The target, a MAPEG family protein from Xylariales: MSGFIDLSQNYSFYAAPLAWFLAFVPGIYSKSLGGKNYDIANPRQYTENVQKDQKLDKATKSRILRCEAAASNGQETLGLFIASIIAANYAGVPVETINKLAGVYLGTRVLYNITYIFLQENTSFAPLRSLVWNVGLVSWITLFIKAGNRL

The starting binder, a nanobody numbered sequentially along its chain: QVQLQESGGGLVQAGGSLRLSCAASGGFFSFYAIAWFRQAPGKAREFAAGINSFGTITDYEDSVKGRFTISRDNAKNTMYLQMNSLKPEDTAVYYCAALVDLLGFEVPRSDDYEYWGKGTQVTVSS

The predicted pose of the binder on its target:
Amino acid sequence: MSGFIDLSQNYSFYAAPLAWFLAFVPGIYSKSLGGKNYDIANPRQYTENVQKDQKLDKATKSRILRCEAAASNGQETLGLFIASIIAANYAGVPVETINKLAGVYLGTRVLYNITYIFLQENTSFAPLRSLVWNVGLVSWITLFIKAGNRL
Amino acid sequence: QVQLQESGGGLVQAGGSLRLSCAASGGFFSFYAIAWFRQAPGKAREFAAGINSFGTITDYEDSVKGRFTISRDNAKNTMYLQMNSLKPEDTAVYYCAALVDLLGFEVPRSDDYEYWGKGTQVTVSS
């Protein structure tokens, strides 16, 4: 194993804010592309404003919408991931195992964002995005099952 | 809950062969990585061989490489350890162990497995 990361140390609770950050970043990028369409007084209208914008080209509108979808997807799974970390730590799942599975989840969130935002202009990348999402799903499900097996 | 039952142990002359079996019940065998650990008299229990849930990754302790072969038959819920060219140093209680491995990536050498069998004695006479 790498001599720069000691997997015997428990990094898993730091994975929670990092997972949140990975769900947050696509929204920031989206707003940097959408300009004045983001109205701080009416933030929930952003995607509708983008779709109605006559000055934005079709490719930029599509990228904005994919960024917003990626952010929403990350937020939807965040609570389940965090709960799996807590459950695994409570149940005494070995620290190295928790670190590895949390790392798998984080890695899949990075890949999901890249695939959806930058690669899925070509829709033939949609199966790759789905595969990456499922690997992340299975990683936190595994943490719950390991916790249950130990209790 | 997974229950594991070892069989196939016994007494064998040095240079001989044995095949150990680990039968699983009470769970989904195909979701689990399975490993053999062994504990010689007066020694700590040590990893001997393991196989991931998909059967695509195997790992062996250095002293048994080339002599032991691990395999699994998910249709029969059974894992096998073929032990050839046995040495007196292989004398130990052999334990079957399981841990959930839905991603198919892991065969850990640590003894942090979730389920354990009761063990089967292997004795190799000189």

The site is mostly helical. The target offers a largely hydrophobic stretch (Val135, Val138, Ser139, Thr142, Ile145) leading to a polar, positively charged cluster (Lys146, Asn149, Arg150), with Pro94, Glu96, Lys100, Leu101 and Val104 alongside. The nanobody binds mainly through CDR3, helped by Tyr32 of CDR1. Nothing here was measured: all structures and effects on binding are a model's predictions.

The first mutant is L99E, at a CDR3 leucine that only grazes the target's Lys146. Predicted affinity rises sharply. The new glutamate forms a salt bridge with that lysine, so the likely gain comes from giving a positive charge a negative partner where leucine offered little. This mutant becomes the current lead.

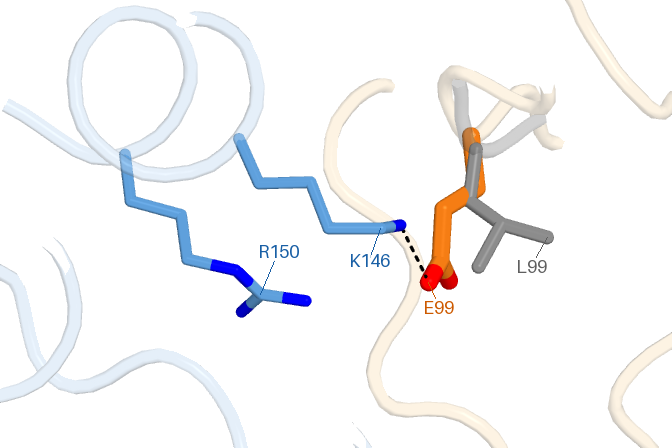
L99E beside target Lys146 and Arg150, with the old side chain gray, the new one orange and target residues blue. Here and below, any dashes link polar atoms that lie close in one sampled model; only those that persist from model to model count as bonds in the text.

Next comes F54L+V100F+L102P. Phe54, in CDR2, makes no lasting contact. Val100 rests against target Ile145 and Lys146, hydrogen bonding to the lysine through its backbone, and Leu102 meets Val138 and Thr142. The combination is predicted to improve binding and takes over as the current lead. Phe100 keeps valine's contacts and also reaches Thr142, Pro102 keeps leucine's, and Leu54 stays uninvolved. The ring may cover more of the helix while proline stiffens the loop, but the credit can't be divided.

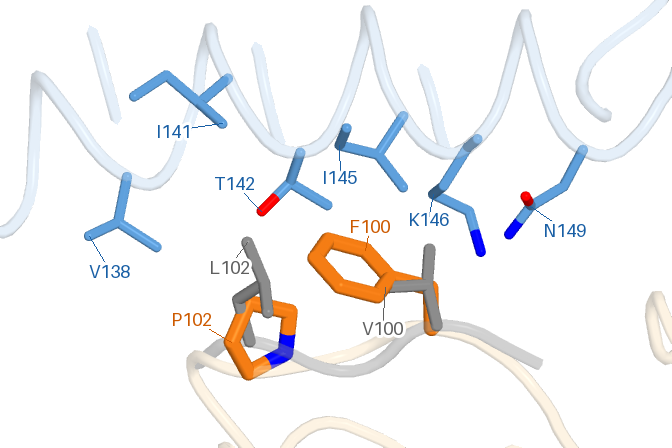
V100F and L102P with target Val138, Thr142, Ile145 and Lys146.

F100L+F105Y+E114D changes that new ring, a phenylalanine that brushes target Val104, and a glutamate that pairs with Lys146, hydrogen bonds to Asn149 and leans on Arg150. Predicted affinity falls steeply. The model cannot place this mutant reliably, so there are no contacts to interpret. A shorter acid at binder position 114 might miss its partners, but that is a guess.

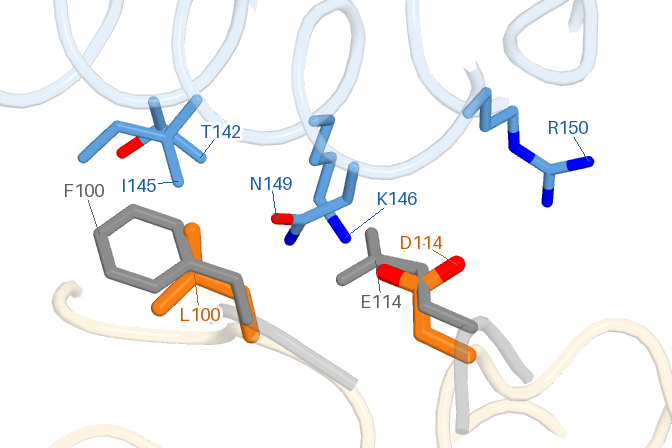
F100L and E114D near target Thr142, Ile145, Lys146, Asn149 and Arg150.

In L103R+D112N+Y115R, the outgoing leucine lies against target Val138 and Ser139, the aspartate's backbone hydrogen bonds to Arg150, and the tyrosine both touches and hydrogen bonds to Asn149. This mutant ranks far lower. Arg103 finds hydrogen bonds to Ser139 and the Val135 backbone, Asn112 keeps its backbone bond, and Glu114 gains a salt bridge to Arg150. However, Arg115 hardly reaches Asn149, and Pro102 loses hold of Val138 and Thr142. Added positive charge probably suits neither the hydrophobic stretch nor the basic cluster.

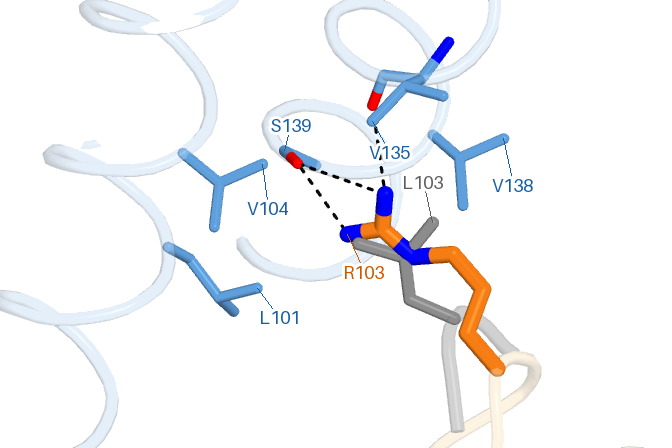
L103R with target Val135, Val138 and Ser139.

L103I+E106W+Y113D alters the same leucine, along with Glu106, which forms a salt bridge to the target's Lys100, and Tyr113, which skims Arg150. Predicted affinity decreases. Ile103 keeps leucine's partners, but Trp106 trades the charge pair for nonpolar contact with target Lys100 and Leu101. Asp113 engages nothing, and Pro102 slips off Val138. The missing salt bridge is one plausible cost.

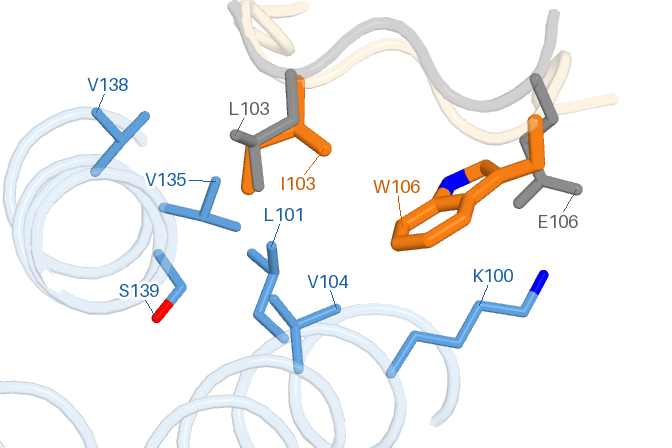
L103I and E106W with target Lys100, Leu101, Val138 and Ser139.

I34M+F100V+P102L changes a CDR1 isoleucine that has no target partner and restores the original residues at binder positions 100 and 102, both currently touching Thr142. It is predicted to impair binding. Neither Val100 nor Leu102 reaches that threonine, although Asp112 picks up target Pro94, and Met34 makes no contact. This suggests that the phenylalanine and proline, singly or together, contributed to the earlier gain.

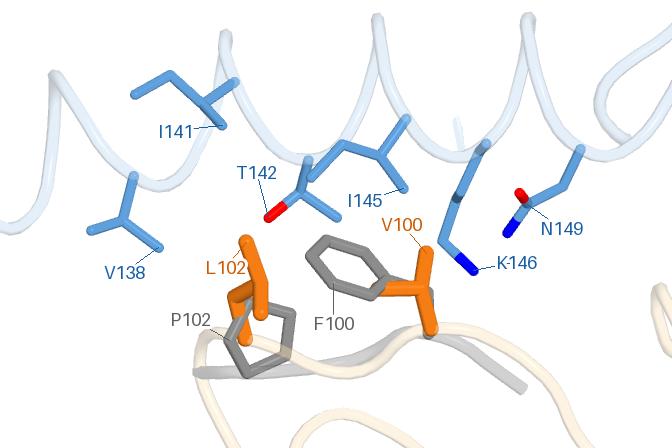
F100V and P102L along target Val138, Thr142, Ile145 and Lys146.

Y32W+F100Y+Y115A replaces both tyrosines that hydrogen bond to target Asn149 and adds a hydroxyl to the ring lying over Thr142, Ile145 and Lys146. The mutant ranks lower. Tyr100 preserves the ring's contacts, but Trp32 only brushes Asn149 and Ala115 loses touch with the target. Elsewhere, Leu103 lets go of Ser139 and Asp112 gains a salt bridge to Arg150. Losing the hydroxyls that served the asparagine's amide is the likeliest explanation.

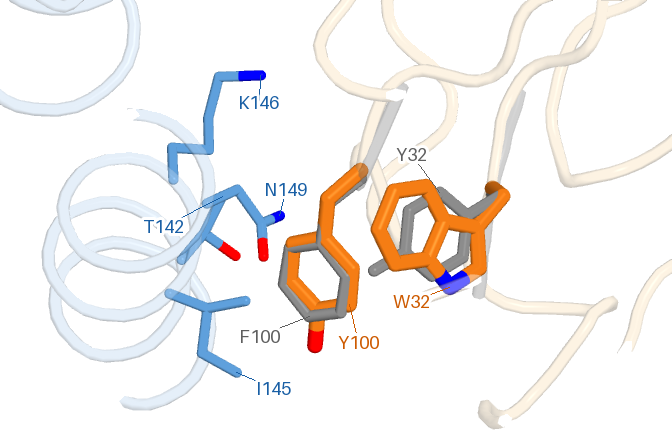
F100Y and Y32W with target Thr142, Ile145, Lys146 and Asn149.

E99K+P102I+E106K reverses the charges paired with target Lys146 and Lys100, and swaps the proline resting on Val138 and Thr142. The set is predicted to be strongly deleterious, and no dependable binding arrangement emerges. Repulsion is a reasonable suspicion, since lysines would now face lysines.

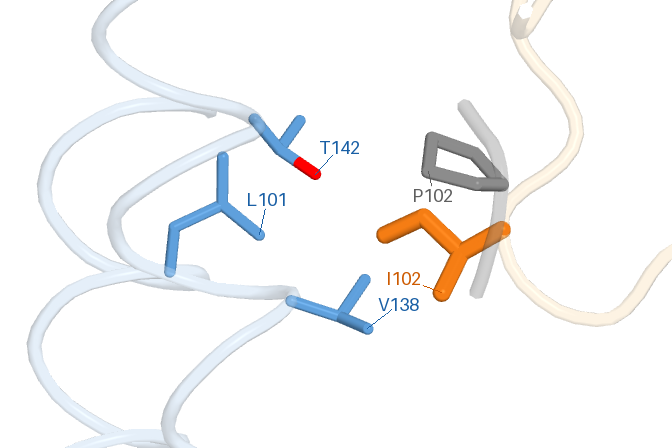
P102I near target Leu101, Val138 and Thr142.

With Y32F+P102K+D112E, the binder gives up a hydroxyl directed at Asn149, exchanges that same proline, and lengthens the acid whose backbone binds Arg150. Predicted affinity drops a long way. The model is again unsure how the proteins meet, so the cause stays open, though lysine seems a poor match for the surface around Val138.

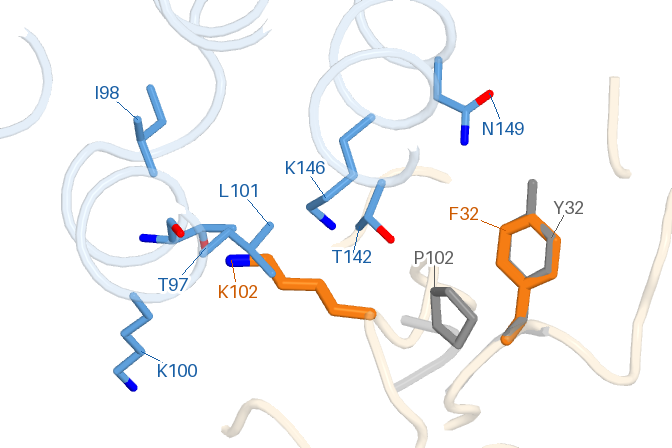
P102K and Y32F, laid onto the earlier design's pose, with target Leu101, Thr142 and Asn149.

E99D+F100V+P102L shortens the acid paired with target Lys146 and again reverts the ring and proline that share Thr142. Predicted affinity falls. Asp99 forms salt bridges to both Lys146 and Arg150, and Asp112 adds contact with Pro94 and its own bridge to Arg150. Leu102 holds Val138 and Thr142 this time, but Val100 still misses the threonine. Extra charge pairs do not rescue the reversion, which hints that the ring's coverage matters.

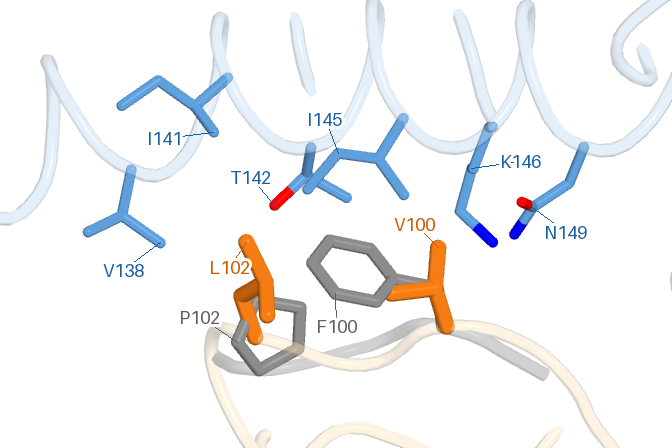
F100V and P102L beside target Val138, Thr142, Ile145 and Lys146.

I34M+P108D+S110D involves a CDR1 residue and two CDR3 residues, none in sustained contact with the target. Predicted affinity increases, making this the current lead. Met34 and Asp108 remain out of contact, Asp112 settles against target Pro94, and Asp110 ends up near the like-charged Glu96, normally a liability. The contacts don't readily explain the gain; loop shape or overall charge may play a part.

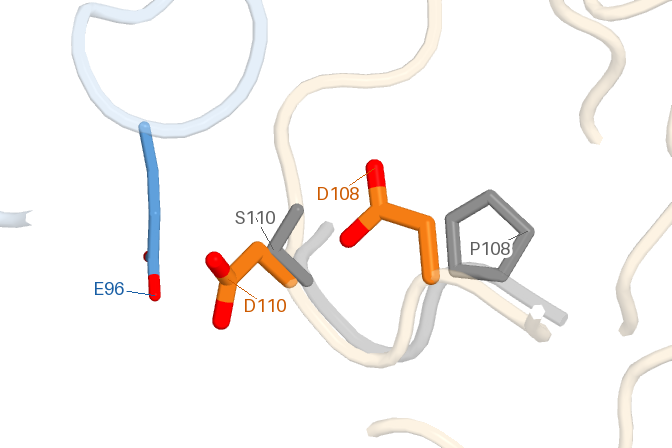
S110D and P108D with target Glu96.

F100S+D112T+Y115W replaces the ring over target Thr142, Ile145 and Lys146, the aspartate touching Pro94 and Arg150, and the tyrosine bonded to Asn149. It ranks much lower, and its placement is too uncertain to read. Serine could hardly cover the surface that phenylalanine does, but any of the three mutations may be responsible.

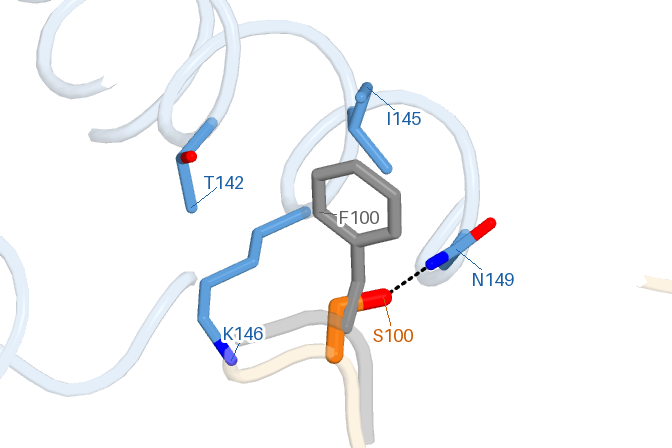
F100S near target Thr142, Ile145, Lys146 and Asn149.

E99L+F100Y+L103F removes an acid paired with target Lys146, adds a hydroxyl to the neighboring ring, and enlarges the leucine on Val138 and Ser139. Together they are predicted to be deleterious. Tyr100 retains the ring's contacts and Phe103 spreads onto target Leu101 and Val135. Leu99, though, merely grazes Lys146 and Arg150, and Glu114 lies less snugly against Lys146. Even with Asp110 now clear of Glu96, the lost salt bridge probably dominates, as the first mutant would suggest.

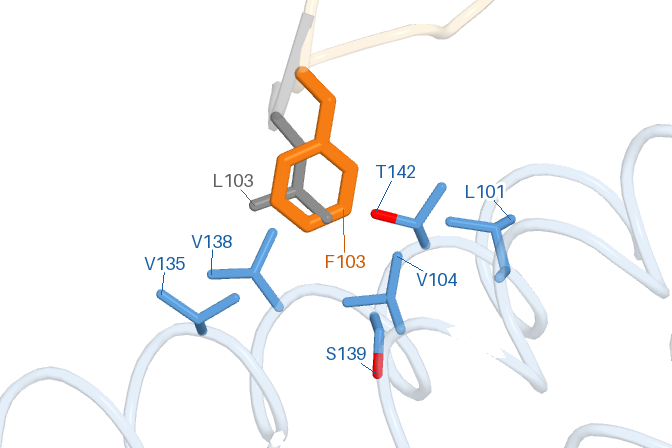
L103F with target Leu101, Val135, Val138 and Ser139.

Y32M+L103M+Y113F changes a tyrosine bonded to target Asn149, the leucine on Val138 and Ser139, and a tyrosine in glancing contact with Arg150. Predicted affinity decreases. Met103 and Phe113 behave much like their predecessors, whereas Met32 no longer engages the target and Phe105 leaves Val104. The missing hydrogen bond to Asn149 is again a suspect.

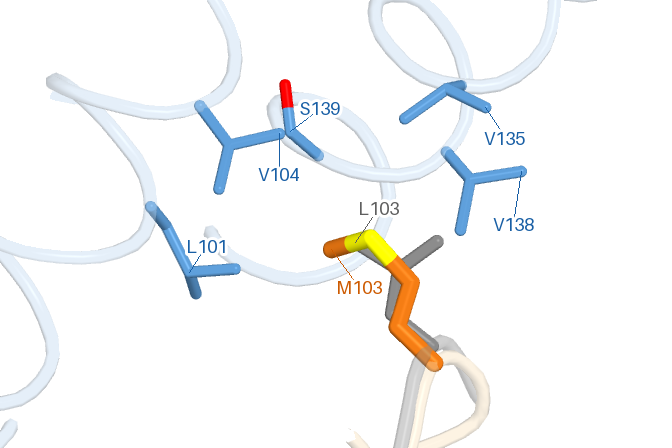
L103M with target Val135, Val138 and Ser139.

Y32D+F100V+L103F revisits the CDR1 tyrosine on target Asn149, the ring that reaches Thr142, and the leucine on Val138 and Ser139. It is predicted to impair binding severely. Phe103 extends to target Leu101, Val104 and Val135, but Asp32 finds no partner and Val100 loses Thr142. Glu99 switches from Lys146 to Arg150, while Asp112 leaves Pro94 and Asp110 moves away from Glu96. A broader hydrophobic footprint apparently cannot offset the disruption around the polar cluster.

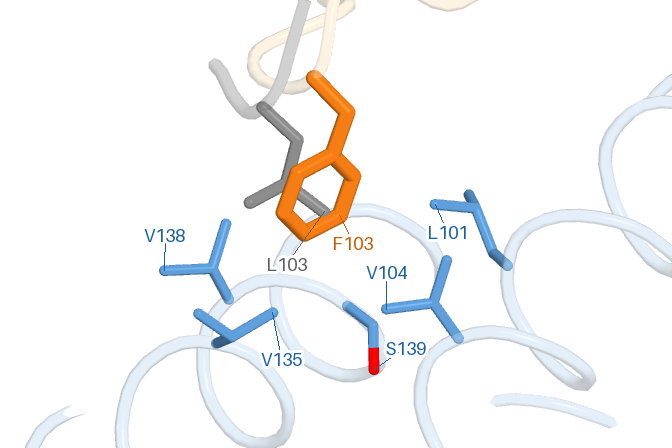
L103F among target Leu101, Val104, Val135, Val138 and Ser139.

The best design overall carries I34M+F54L+L99E+V100F+L102P+P108D+S110D. Its predicted affinity is far above the starting nanobody's, and the model is confident about its interface.

Its sequence: QVQLQESGGGLVQAGGSLRLSCAASGGFFSFYAMAWFRQAPGKAREFAAGINSLGTITDYEDSVKGRFTISRDNAKNTMYLQMNSLKPEDTAVYYCAAEFDPLGFEVDRDDDYEYWGKGTQVTVSS

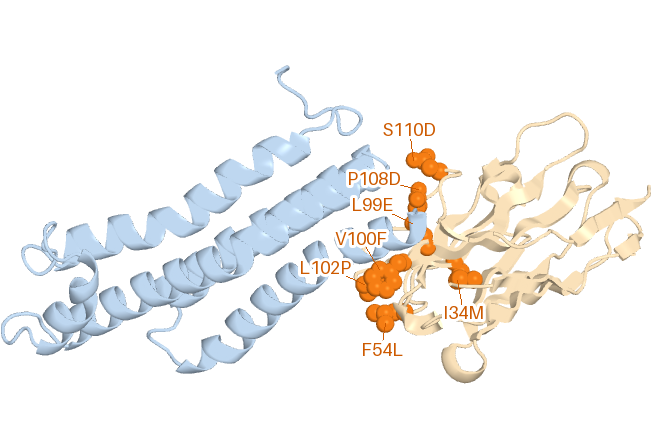
The final complex, with the target pale blue, the binder pale orange and side chains that differ from the start as orange spheres.

For this target, the predictions favor acids facing the lysines. Binder Glu99 against Lys146 has the firmest support, being the only mutation tested alone; Glu114 shares that lysine, and Glu106 pairs with the target's Lys100. Along the hydrophobic stretch, they favor an aromatic ring at binder position 100, preferably phenylalanine, covering Thr142, Ile145 and Lys146, followed by Pro102 and Leu103 over Val138, with Phe105 on target Val104. Asn149 is best served by the hydrogen bonds of Tyr32, Tyr115 and Glu114, while Asp112 holds Arg150 through its backbone. Asp108 and Asp110 belong to the best design, but their role is unclear.

The predictions argue against adding lysine or arginine at the interface, shrinking binder position 100, replacing the tyrosines around Asn149, or trading salt bridges for more hydrophobic contact. These warnings come mostly from combined mutations, so they are firmer as a pattern than for any single residue.